# Edits to a minibinder against ribosomal RNA large subunit methyltransferase H

The target is ribosomal RNA large subunit methyltransferase H.

Target sequence: MKITLASVVPRRSRSKVEGVDAMVSEYVQRSTRFTPCDAVQFESEAALLASAERQPGRPAGLLVLLDPRGKLLTSEEFAAYMGKHRDEGVQRMILAIGPADGWTNAARERAQLLFSLGRVTLPHELARAVLAEQIYRVLTILAGHPYHCGH

Starting binder sequence: SQAEISAAFEEVSSDEAVDKVFRGVLFLRDLAEKGDKAARERFLRSIDADDDPSYRRFMRLLFDRVFPEN

Here is the predicted structure of the unmutated complex.
Amino acid sequence: MKITLASVVPRRSRSKVEGVDAMVSEYVQRSTRFTPCDAVQFESEAALLASAERQPGRPAGLLVLLDPRGKLLTSEEFAAYMGKHRDEGVQRMILAIGPADGWTNAARERAQLLFSLGRVTLPHELARAVLAEQIYRVLTILAGHPYHCGH
Amino acid sequence: SQAEISAAFEEVSSDEAVDKVFRGVLFLRDLAEKGDKAARERFLRSIDADDDPSYRRFMRLLFDRVFPEN
């Protein structure tokens, strides 16, 4: 199963925080040891939603949205969710961070899950780094790697 | 407010400060899932003791949002 960390960042609003990009890249690279993983930034919600559509040679992506009103999951609960869909044969999972104004109803209706990273909405770039680490942590739980338990 | 949190993050200017904030947020998540009151108080003291005012301001705003007074 391929995992994509997706984010909606209009070109004019794209951050220049080099330290965050380095952290995202580090955790995505670590995650590739367990499953194919990348990070992709989109100009718009529409472009992100289109990337989840089925096309010739590319299966539909299972869309999971970060939303402040989403389900609050522990790392273990998120691992169970990801493992279940992997075992059911899901080919692509897309975990997406929306624009500052939040998701439209159209995006929420297409999503398989709305989830939250916690009780506080983080700044967009920081949320990218936190989600990248959360993906890695979840994959280590599924593989039985000790990172979650002691590192 | 979210505007205060975003403004405080914009003041976090160095790569070292950004890394410290990131690690602080991960630790805060762990405290929210598993920590006891003593662990929360120790973390709050470490925030207040940090020499970087941008780190202190941002992390204090987040800490107070995650662990509000009743």
């Amino acid at each position: 199963m391929k995992i994509t960390l997706a984010s909606v960042v209009p070109r004019r609003s794209r951050s220049k925080v080099e330290g965050v990009d380095a952290m995202v890249s580090e955790y995505v690279q670590r995650s590739t040891r367990f499953t194919p993983c990348d990070a992709v930034q989109f100009e718009s919600e529409a472009a992100l939603l289109a990337s989840a559509e089925r096309q010739p040679g590319r299966p539909a992506g299972l869309l999971v949205l970060l939303d402040p009103r989403g389900k609050l999951l522990t790392s273990e609960e998120f691992a169970a969710y990801m493992g279940k869909h992997r075992d059911e044969g899901v080919q692509r999972m897309i975990l997406a961070i929306g624009p500052a104004d939040g998701w439209t109803n159209a995006a929420r209706e297409r999503a398989q899950l709305l989830f939250s990273l916690g009780r506080v909405t983080l700044p967009h770039e920081l949320a990218r780094a936190v989600l990248a680490e959360q993906i890695y942590r979840v994959l280590t739980i599924l593989a039985g790697h000790p990172y979650h338990c002691g590192h | 407010s979210q505007a205060e949190i975003s403004a405080a993050f914009e003041e976090v200017s160095s790569d070292e400060a950004v890394d410290k904030v990131f690690r602080g947020v991960l630790f805060l998540r762990d405290l929210a899932e598993k920590g006891d009151k003593a662990a929360r108080e120790r973390f709050l003291r470490s925030i207040d003791a940090d020499d970087d005012p941008s780190y202190r301001r941002f992390m204090r705003l987040l800490f107070d949002r995650v662990f509000p007074e009743n």

All structures and binding outcomes described here are computational predictions, not measurements.

Mutant 1. The binder's valine 21 goes to phenylalanine and glutamate 33 to asparagine, both in helix 2. Val21 rests against target Leu126, and Glu33 touches target Thr74 near the similarly charged Glu76. Predicted binding is much weaker, and the starting design remains the running best. Neither new residue keeps a lasting contact, although binder Asp15 gains a hydrogen bond to the backbone of target Gly19. The ring may be too bulky for position 21, but either edit could be responsible.

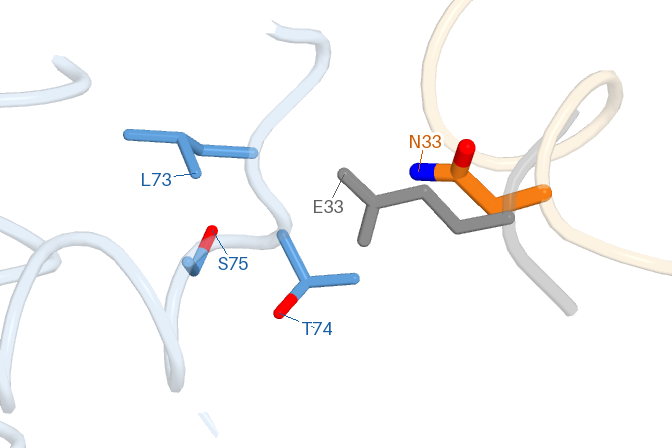
Glutamate 33 to asparagine near target Leu73, Thr74 and Ser75, with the old side chain gray, the new one orange and target residues blue. Here and below, any dashes link polar atoms that lie close in one sampled model; a bond that most other predictions lack is treated as absent in the text.

Mutant 2. Isoleucine 5 (helix 1), which touches target Pro123, becomes valine, and leucine 62 (helix 4), which touches target Val120 and Leu122, becomes phenylalanine. Predicted binding is essentially unchanged, so neither edit is kept. Both replacements retain these contacts, suggesting that this nonpolar stretch accepts some variation in size. Elsewhere, binder Arg29 gains contacts while Val21, Phe22 and Val25 lose some.

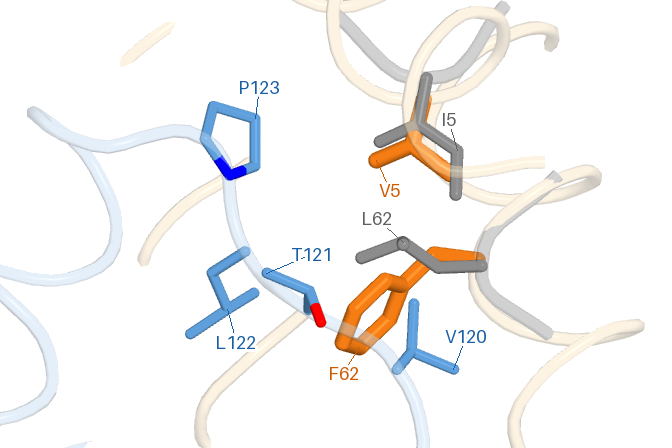
Leucine 62 to phenylalanine and isoleucine 5 to valine, with target residues Val120 through Pro123.

Mutant 3. Valine 21, next to target Leu126, becomes leucine, and phenylalanine 22 becomes methionine. Phe22, also in helix 2, lies against target Met23, Tyr27, Leu126, Ala129, Val130 and Glu133. The pair is predicted to destabilize the complex greatly and is dropped. Leu21 no longer holds the target, and Met22 loses Tyr27 and Leu126. A flexible chain probably fills this largely hydrophobic site less well than a flat ring, though the edit at 21 may contribute.

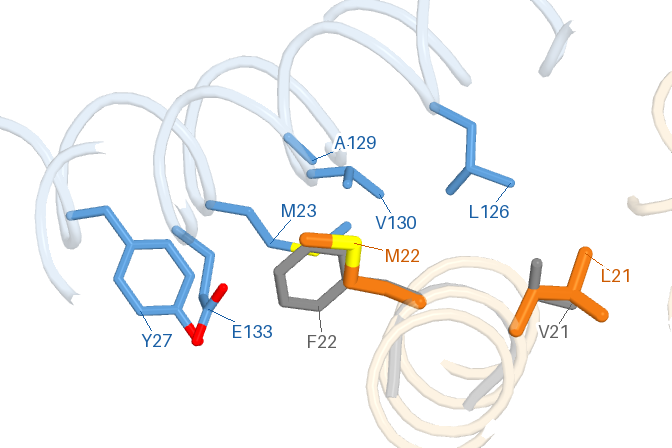
Phenylalanine 22 to methionine and valine 21 to leucine, with target Met23, Tyr27, Leu126, Ala129, Val130 and Glu133.

Mutant 4. Glutamine 2 (helix 1), against target Thr121, changes to tyrosine, and phenylalanine 58 (helix 4), against target Pro123 and Leu126, changes to leucine. The edits are predicted to be tolerated but bring no gain, and the running best stands. Tyr2 reaches Pro123 as well as Thr121, whereas Leu58 falls out of contact, and binder Phe22 and Leu62 give up some packing. The gain may offset the losses.

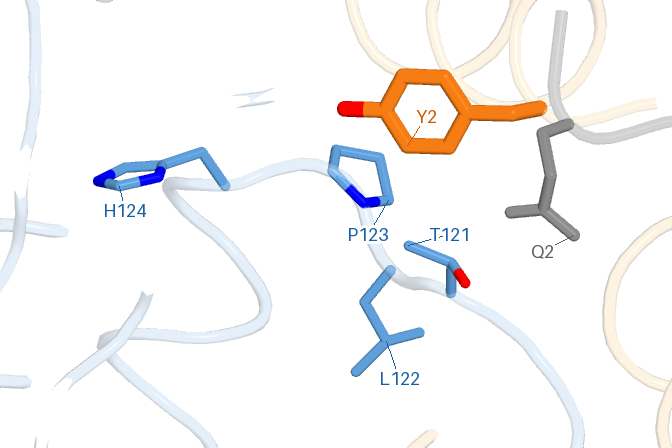
Glutamine 2 to tyrosine beside target Thr121, Leu122, Pro123 and His124.

Mutant 5. Glutamine 2, on target Thr121, becomes arginine, and aspartate 19 (helix 2), which only grazes target Met23, becomes serine. By the model, this mutant is about as likely to bind as the running best, which stays. Arg2 and Ser19 make much the same contacts as before, while binder Arg65 leaves target Val120. Neither position appears to depend on a particular charge.

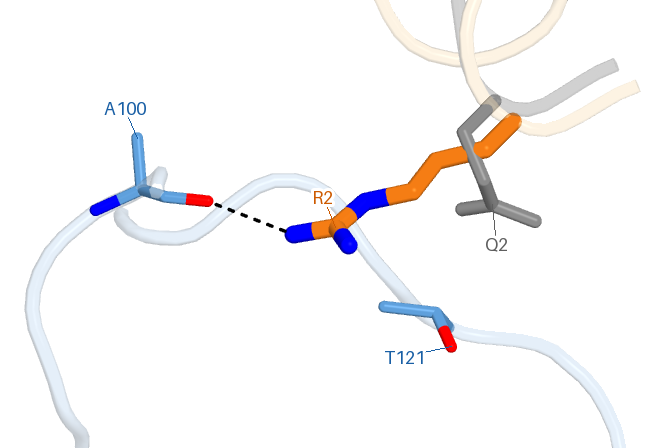
Glutamine 2 to arginine, with target Ala100 and Thr121.

Mutant 6. Phenylalanine 9 (helix 1) goes to isoleucine and phenylalanine 22 to arginine. Phe9 covers target Pro123 and Leu126, and Phe22 occupies the site between target Met23 and Val130. The combination is predicted to be severely damaging and is discarded. The binder cannot be placed on the target reliably, so new contacts cannot be read. Putting a charge in the hydrophobic site is a plausible cause, possibly compounded by losing the ring at 9.

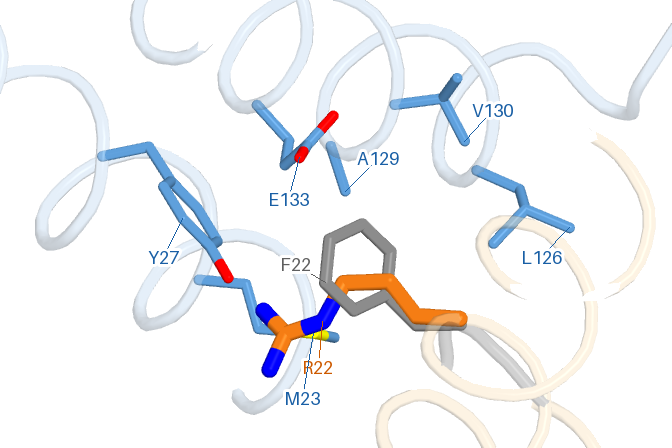
Phenylalanine 22 to arginine, overlaid on the earlier design's pose, with target Met23, Tyr27, Leu126, Ala129, Val130 and Glu133.

Mutant 7. Valine 25 becomes threonine and arginine 29 becomes leucine, both in helix 2. Val25 touches target Leu122; Arg29 forms a salt bridge with target Glu133 and a hydrogen bond to Gln134, but sits near the positive Arg137. Predicted binding is stronger, and this mutant becomes the running best. Thr25 touches both Leu122 and Leu126, Leu29 settles against target Leu117, and binder Val66 reaches target Val120. Added nonpolar contact and relief of repulsion may outweigh the lost polar bonds, though the edits cannot be credited separately.

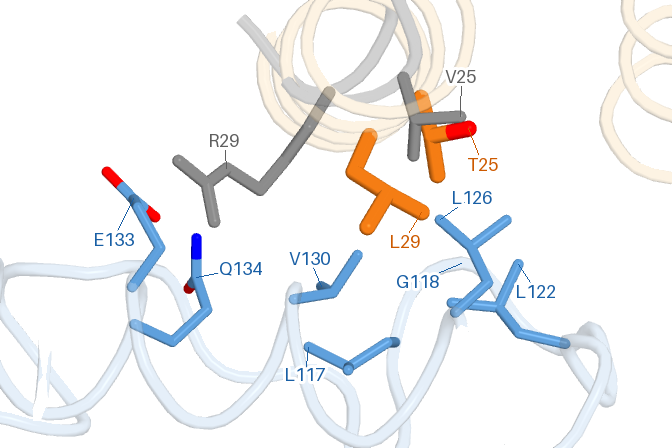
Arginine 29 to leucine and valine 25 to threonine, with target residues including Leu117, Leu122, Leu126, Glu133 and Gln134.

Mutant 8. Aspartate 30 (helix 2), which has no persistent partner on the target, changes to arginine, and arginine 65 (helix 4), on target Val120, changes to glutamine. The pair is expected neither to help nor to hurt and is not carried forward. Arg30 approaches the positive target Arg137 without bonding, Gln65 keeps Val120, and binder Val21 loses target Leu126. The absence of any new favorable contact may explain the result.

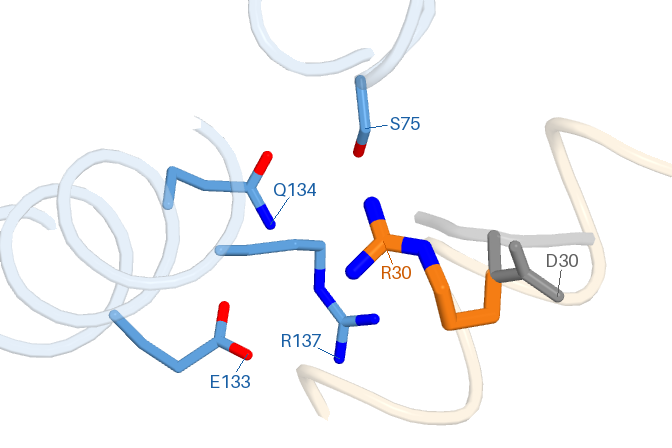
Aspartate 30 to arginine, with target Ser75, Glu133, Gln134 and Arg137.

Mutant 9. Phenylalanine 9, on target Pro123 and Leu126, becomes tryptophan, and the unengaged aspartate 30 again becomes arginine. These edits are predicted to stabilize the complex, and both enter the running best. Trp9 keeps the old contacts, hydrogen-bonds to target Glu125, and meets target Lys16 through packing and a backbone hydrogen bond. Arg30 now lies against target Arg137, despite their shared charge, and hydrogen-bonds to His148. Tryptophan's larger ring and its NH donor seem suited to this partly polar site. Mutant 8 hints that Trp9 matters, but Arg30 also sits differently here, so both may contribute.

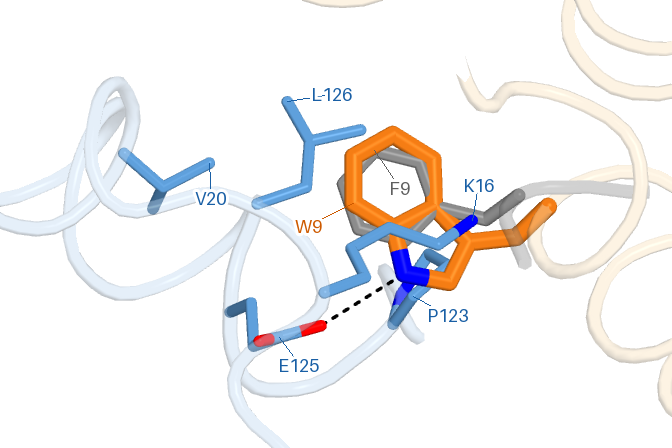
Phenylalanine 9 to tryptophan, with target Lys16, Val20, Pro123, Glu125 and Leu126.

Mutant 10. Arginine 65, on target Val120, goes to glutamine, and glutamate 69, in a loop with no regular target contact, goes to asparagine. Predicted binding stays about level, as does the choice of running best. Gln65 still touches Val120 and Asn69 remains free. As in mutant 8, the contact at 65 seems to need no charge.

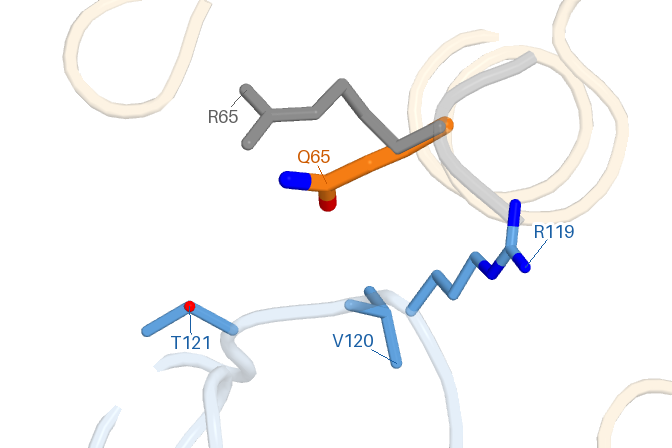
Arginine 65 to glutamine beside target Arg119, Val120 and Thr121.

Mutant 11. Isoleucine 5, on target Pro123, becomes leucine, and valine 18 (helix 2), which brushes target Val20, becomes glutamine. The changes are predicted to be neutral and are set aside. Leu5 makes only glancing contact, while Gln18 touches target Val17 and hydrogen-bonds to the Val20 backbone. Binder Trp9 gains Val20, but it and Val12 lose target Lys16. Contacts with this part of the target appear to be exchanged rather than added.

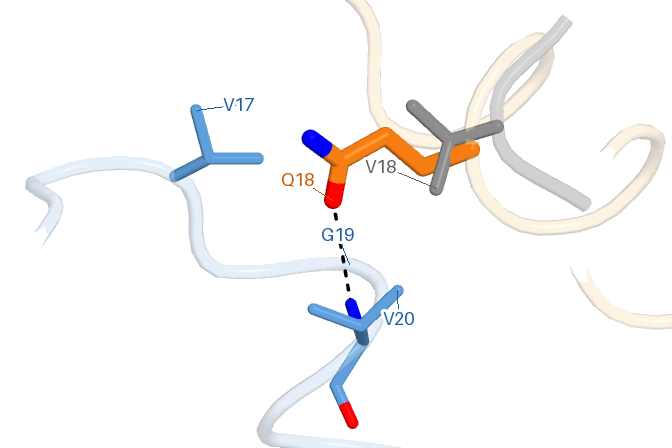
Valine 18 to glutamine, with target Val17, Gly19 and Val20.

Mutant 12. Arginine 30, which meets target Arg137 and His148, changes to glutamate, and phenylalanine 58, on target Pro123 and Leu126, changes to tyrosine. This mutant is far less likely to bind, by the model, and is not kept. Glu30 forms no salt bridge with Arg137 and only skims target His151. Tyr58 keeps the old contacts, but binder Ile5 loses Pro123. The cost could come from losing Arg30's interactions or from adding a hydroxyl beside a nonpolar surface.

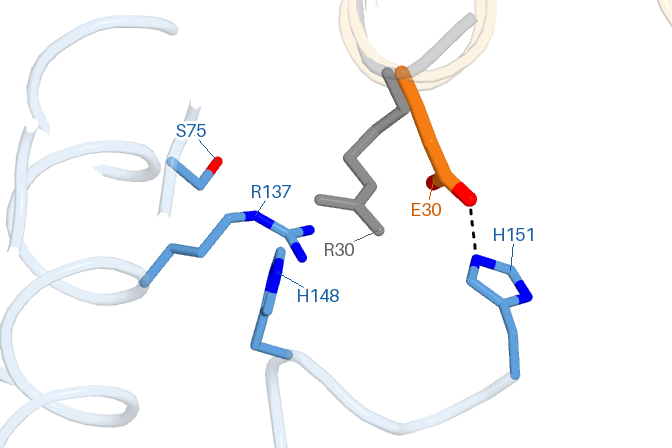
Arginine 30 to glutamate, with target Ser75, Arg137, His148 and His151.

Mutant 13. Serine 13, a loop residue that does not engage the target, becomes threonine, and leucine 26 (helix 2), against target Val130 and Glu133, becomes valine. The edits are predicted to be tolerated, without displacing the running best. Thr13 stays free and Val26 keeps only Glu133. Neighbors may compensate, since binder Thr25 picks up Val130 and Phe22 picks up Glu133.

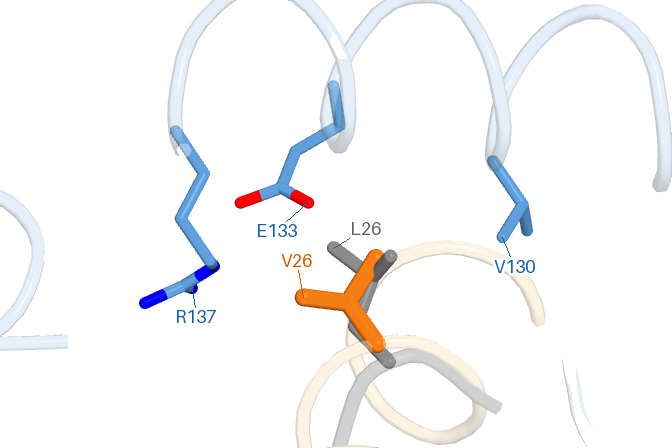
Leucine 26 to valine, with target Val130, Glu133 and Arg137.

Mutant 14. Phenylalanine 22, against target Met23, Tyr27, Leu126, Ala129 and Val130, goes to leucine, and leucine 26, on target Val130 and Glu133, goes to arginine. The pair is expected to hurt badly, and the running best is retained. Leu22 reaches target Val20 but loses Tyr27, Ala129 and Val130. Arg26 touches Glu133 without a salt bridge and lies near target Arg137, and binder Trp9 loses its bond to Glu125. An underfilled hydrophobic site and charge repulsion could both be involved.

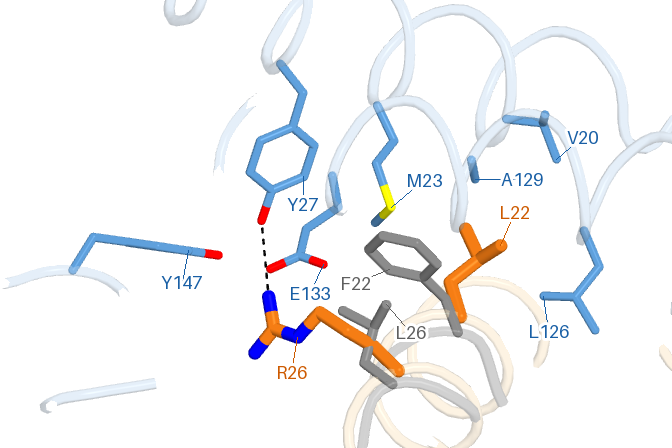
Phenylalanine 22 to leucine and leucine 26 to arginine, with target residues including Val20, Met23, Tyr27, Leu126, Ala129 and Glu133.

Mutant 15. Valine 21, now only lightly touching target Leu126, becomes tryptophan, and leucine 62, on target Val120 and Leu122, becomes tyrosine. Predicted binding is far weaker, so both edits are dropped. No dependable bound arrangement emerges. Because mutant 2 accommodates a ring at 62, crowding at 21 is a likely explanation, although the tyrosine hydroxyl may also be unfavorable.

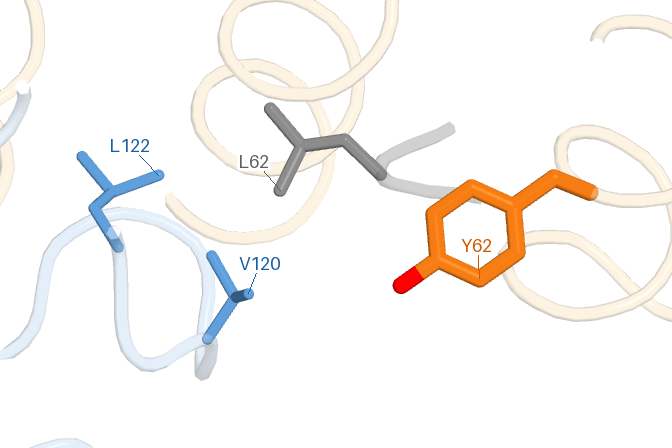
Leucine 62 to tyrosine, superimposed on the earlier design's pose, with target Val120 and Leu122.

Mutant 16. Arginine 30 and glutamate 33 both become histidine. Arg30 contacts target Arg137 and His148; Glu33, near target Glu76, touches Thr74 and hydrogen-bonds to the side chain and backbone of Ser75. The edits are predicted to be damaging and are not kept. His30 merely brushes target His151, and His33 touches target Leu72 and Thr74 without bonding to Ser75. Losing hydrogen bonds at both positions probably outweighs the new packing.

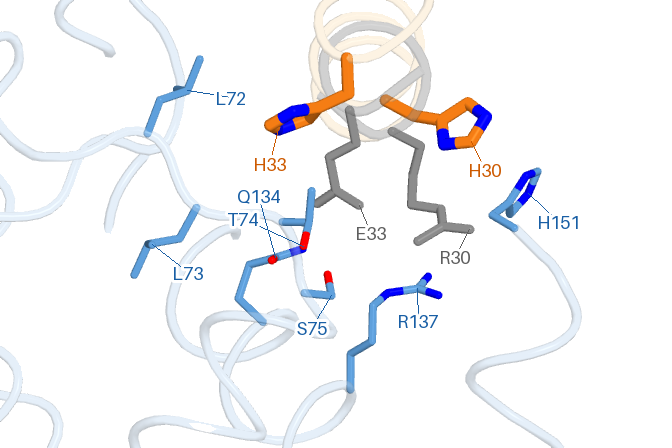
Glutamate 33 and arginine 30 to histidine, with target residues including Leu72, Thr74, Ser75, Arg137 and His151.

The best design overall is mutant 9, which combines Trp9, Thr25, Leu29 and Arg30. Its interface is modelled with confidence, and its predicted binding is stronger than that of the starting design.

Final binder sequence: SQAEISAAWEEVSSDEAVDKVFRGTLFLLRLAEKGDKAARERFLRSIDADDDPSYRRFMRLLFDRVFPEN

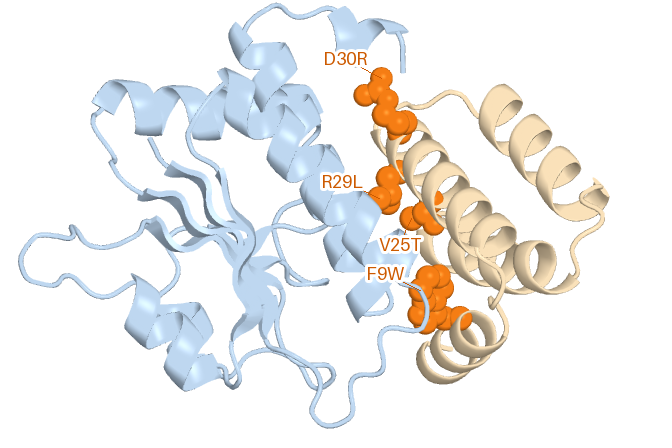
The whole final complex, with the target pale blue, the binder pale orange and side chains that differ from the start as orange spheres.

The predictions favor a hydrophobic center with hydrogen bonds at its edges, although paired edits leave individual contributions uncertain. At the center, they favor phenylalanine at binder position 22, against target Met23, Tyr27, Leu126, Ala129 and Val130. Around it they favor threonine at 25, a nonpolar residue at 26, and leucine at 29 facing target Leu117. Nonpolar side chains at binder 5, 58 and 62 cover the target's Val120 to Leu126 stretch, with some freedom in size. At the edges, the preferred binder residues are Trp9 toward target Lys16 and Glu125, Arg30 toward His148, and Glu33 toward Ser75. Binder positions 2, 13, 18, 19, 65 and 69 appear permissive. The predictions argue against enlarging Val21, replacing Phe22, or giving up the hydrogen bonds at 30 and 33, and, less clearly, against arginine at 26 or tyrosine at 58 or 62.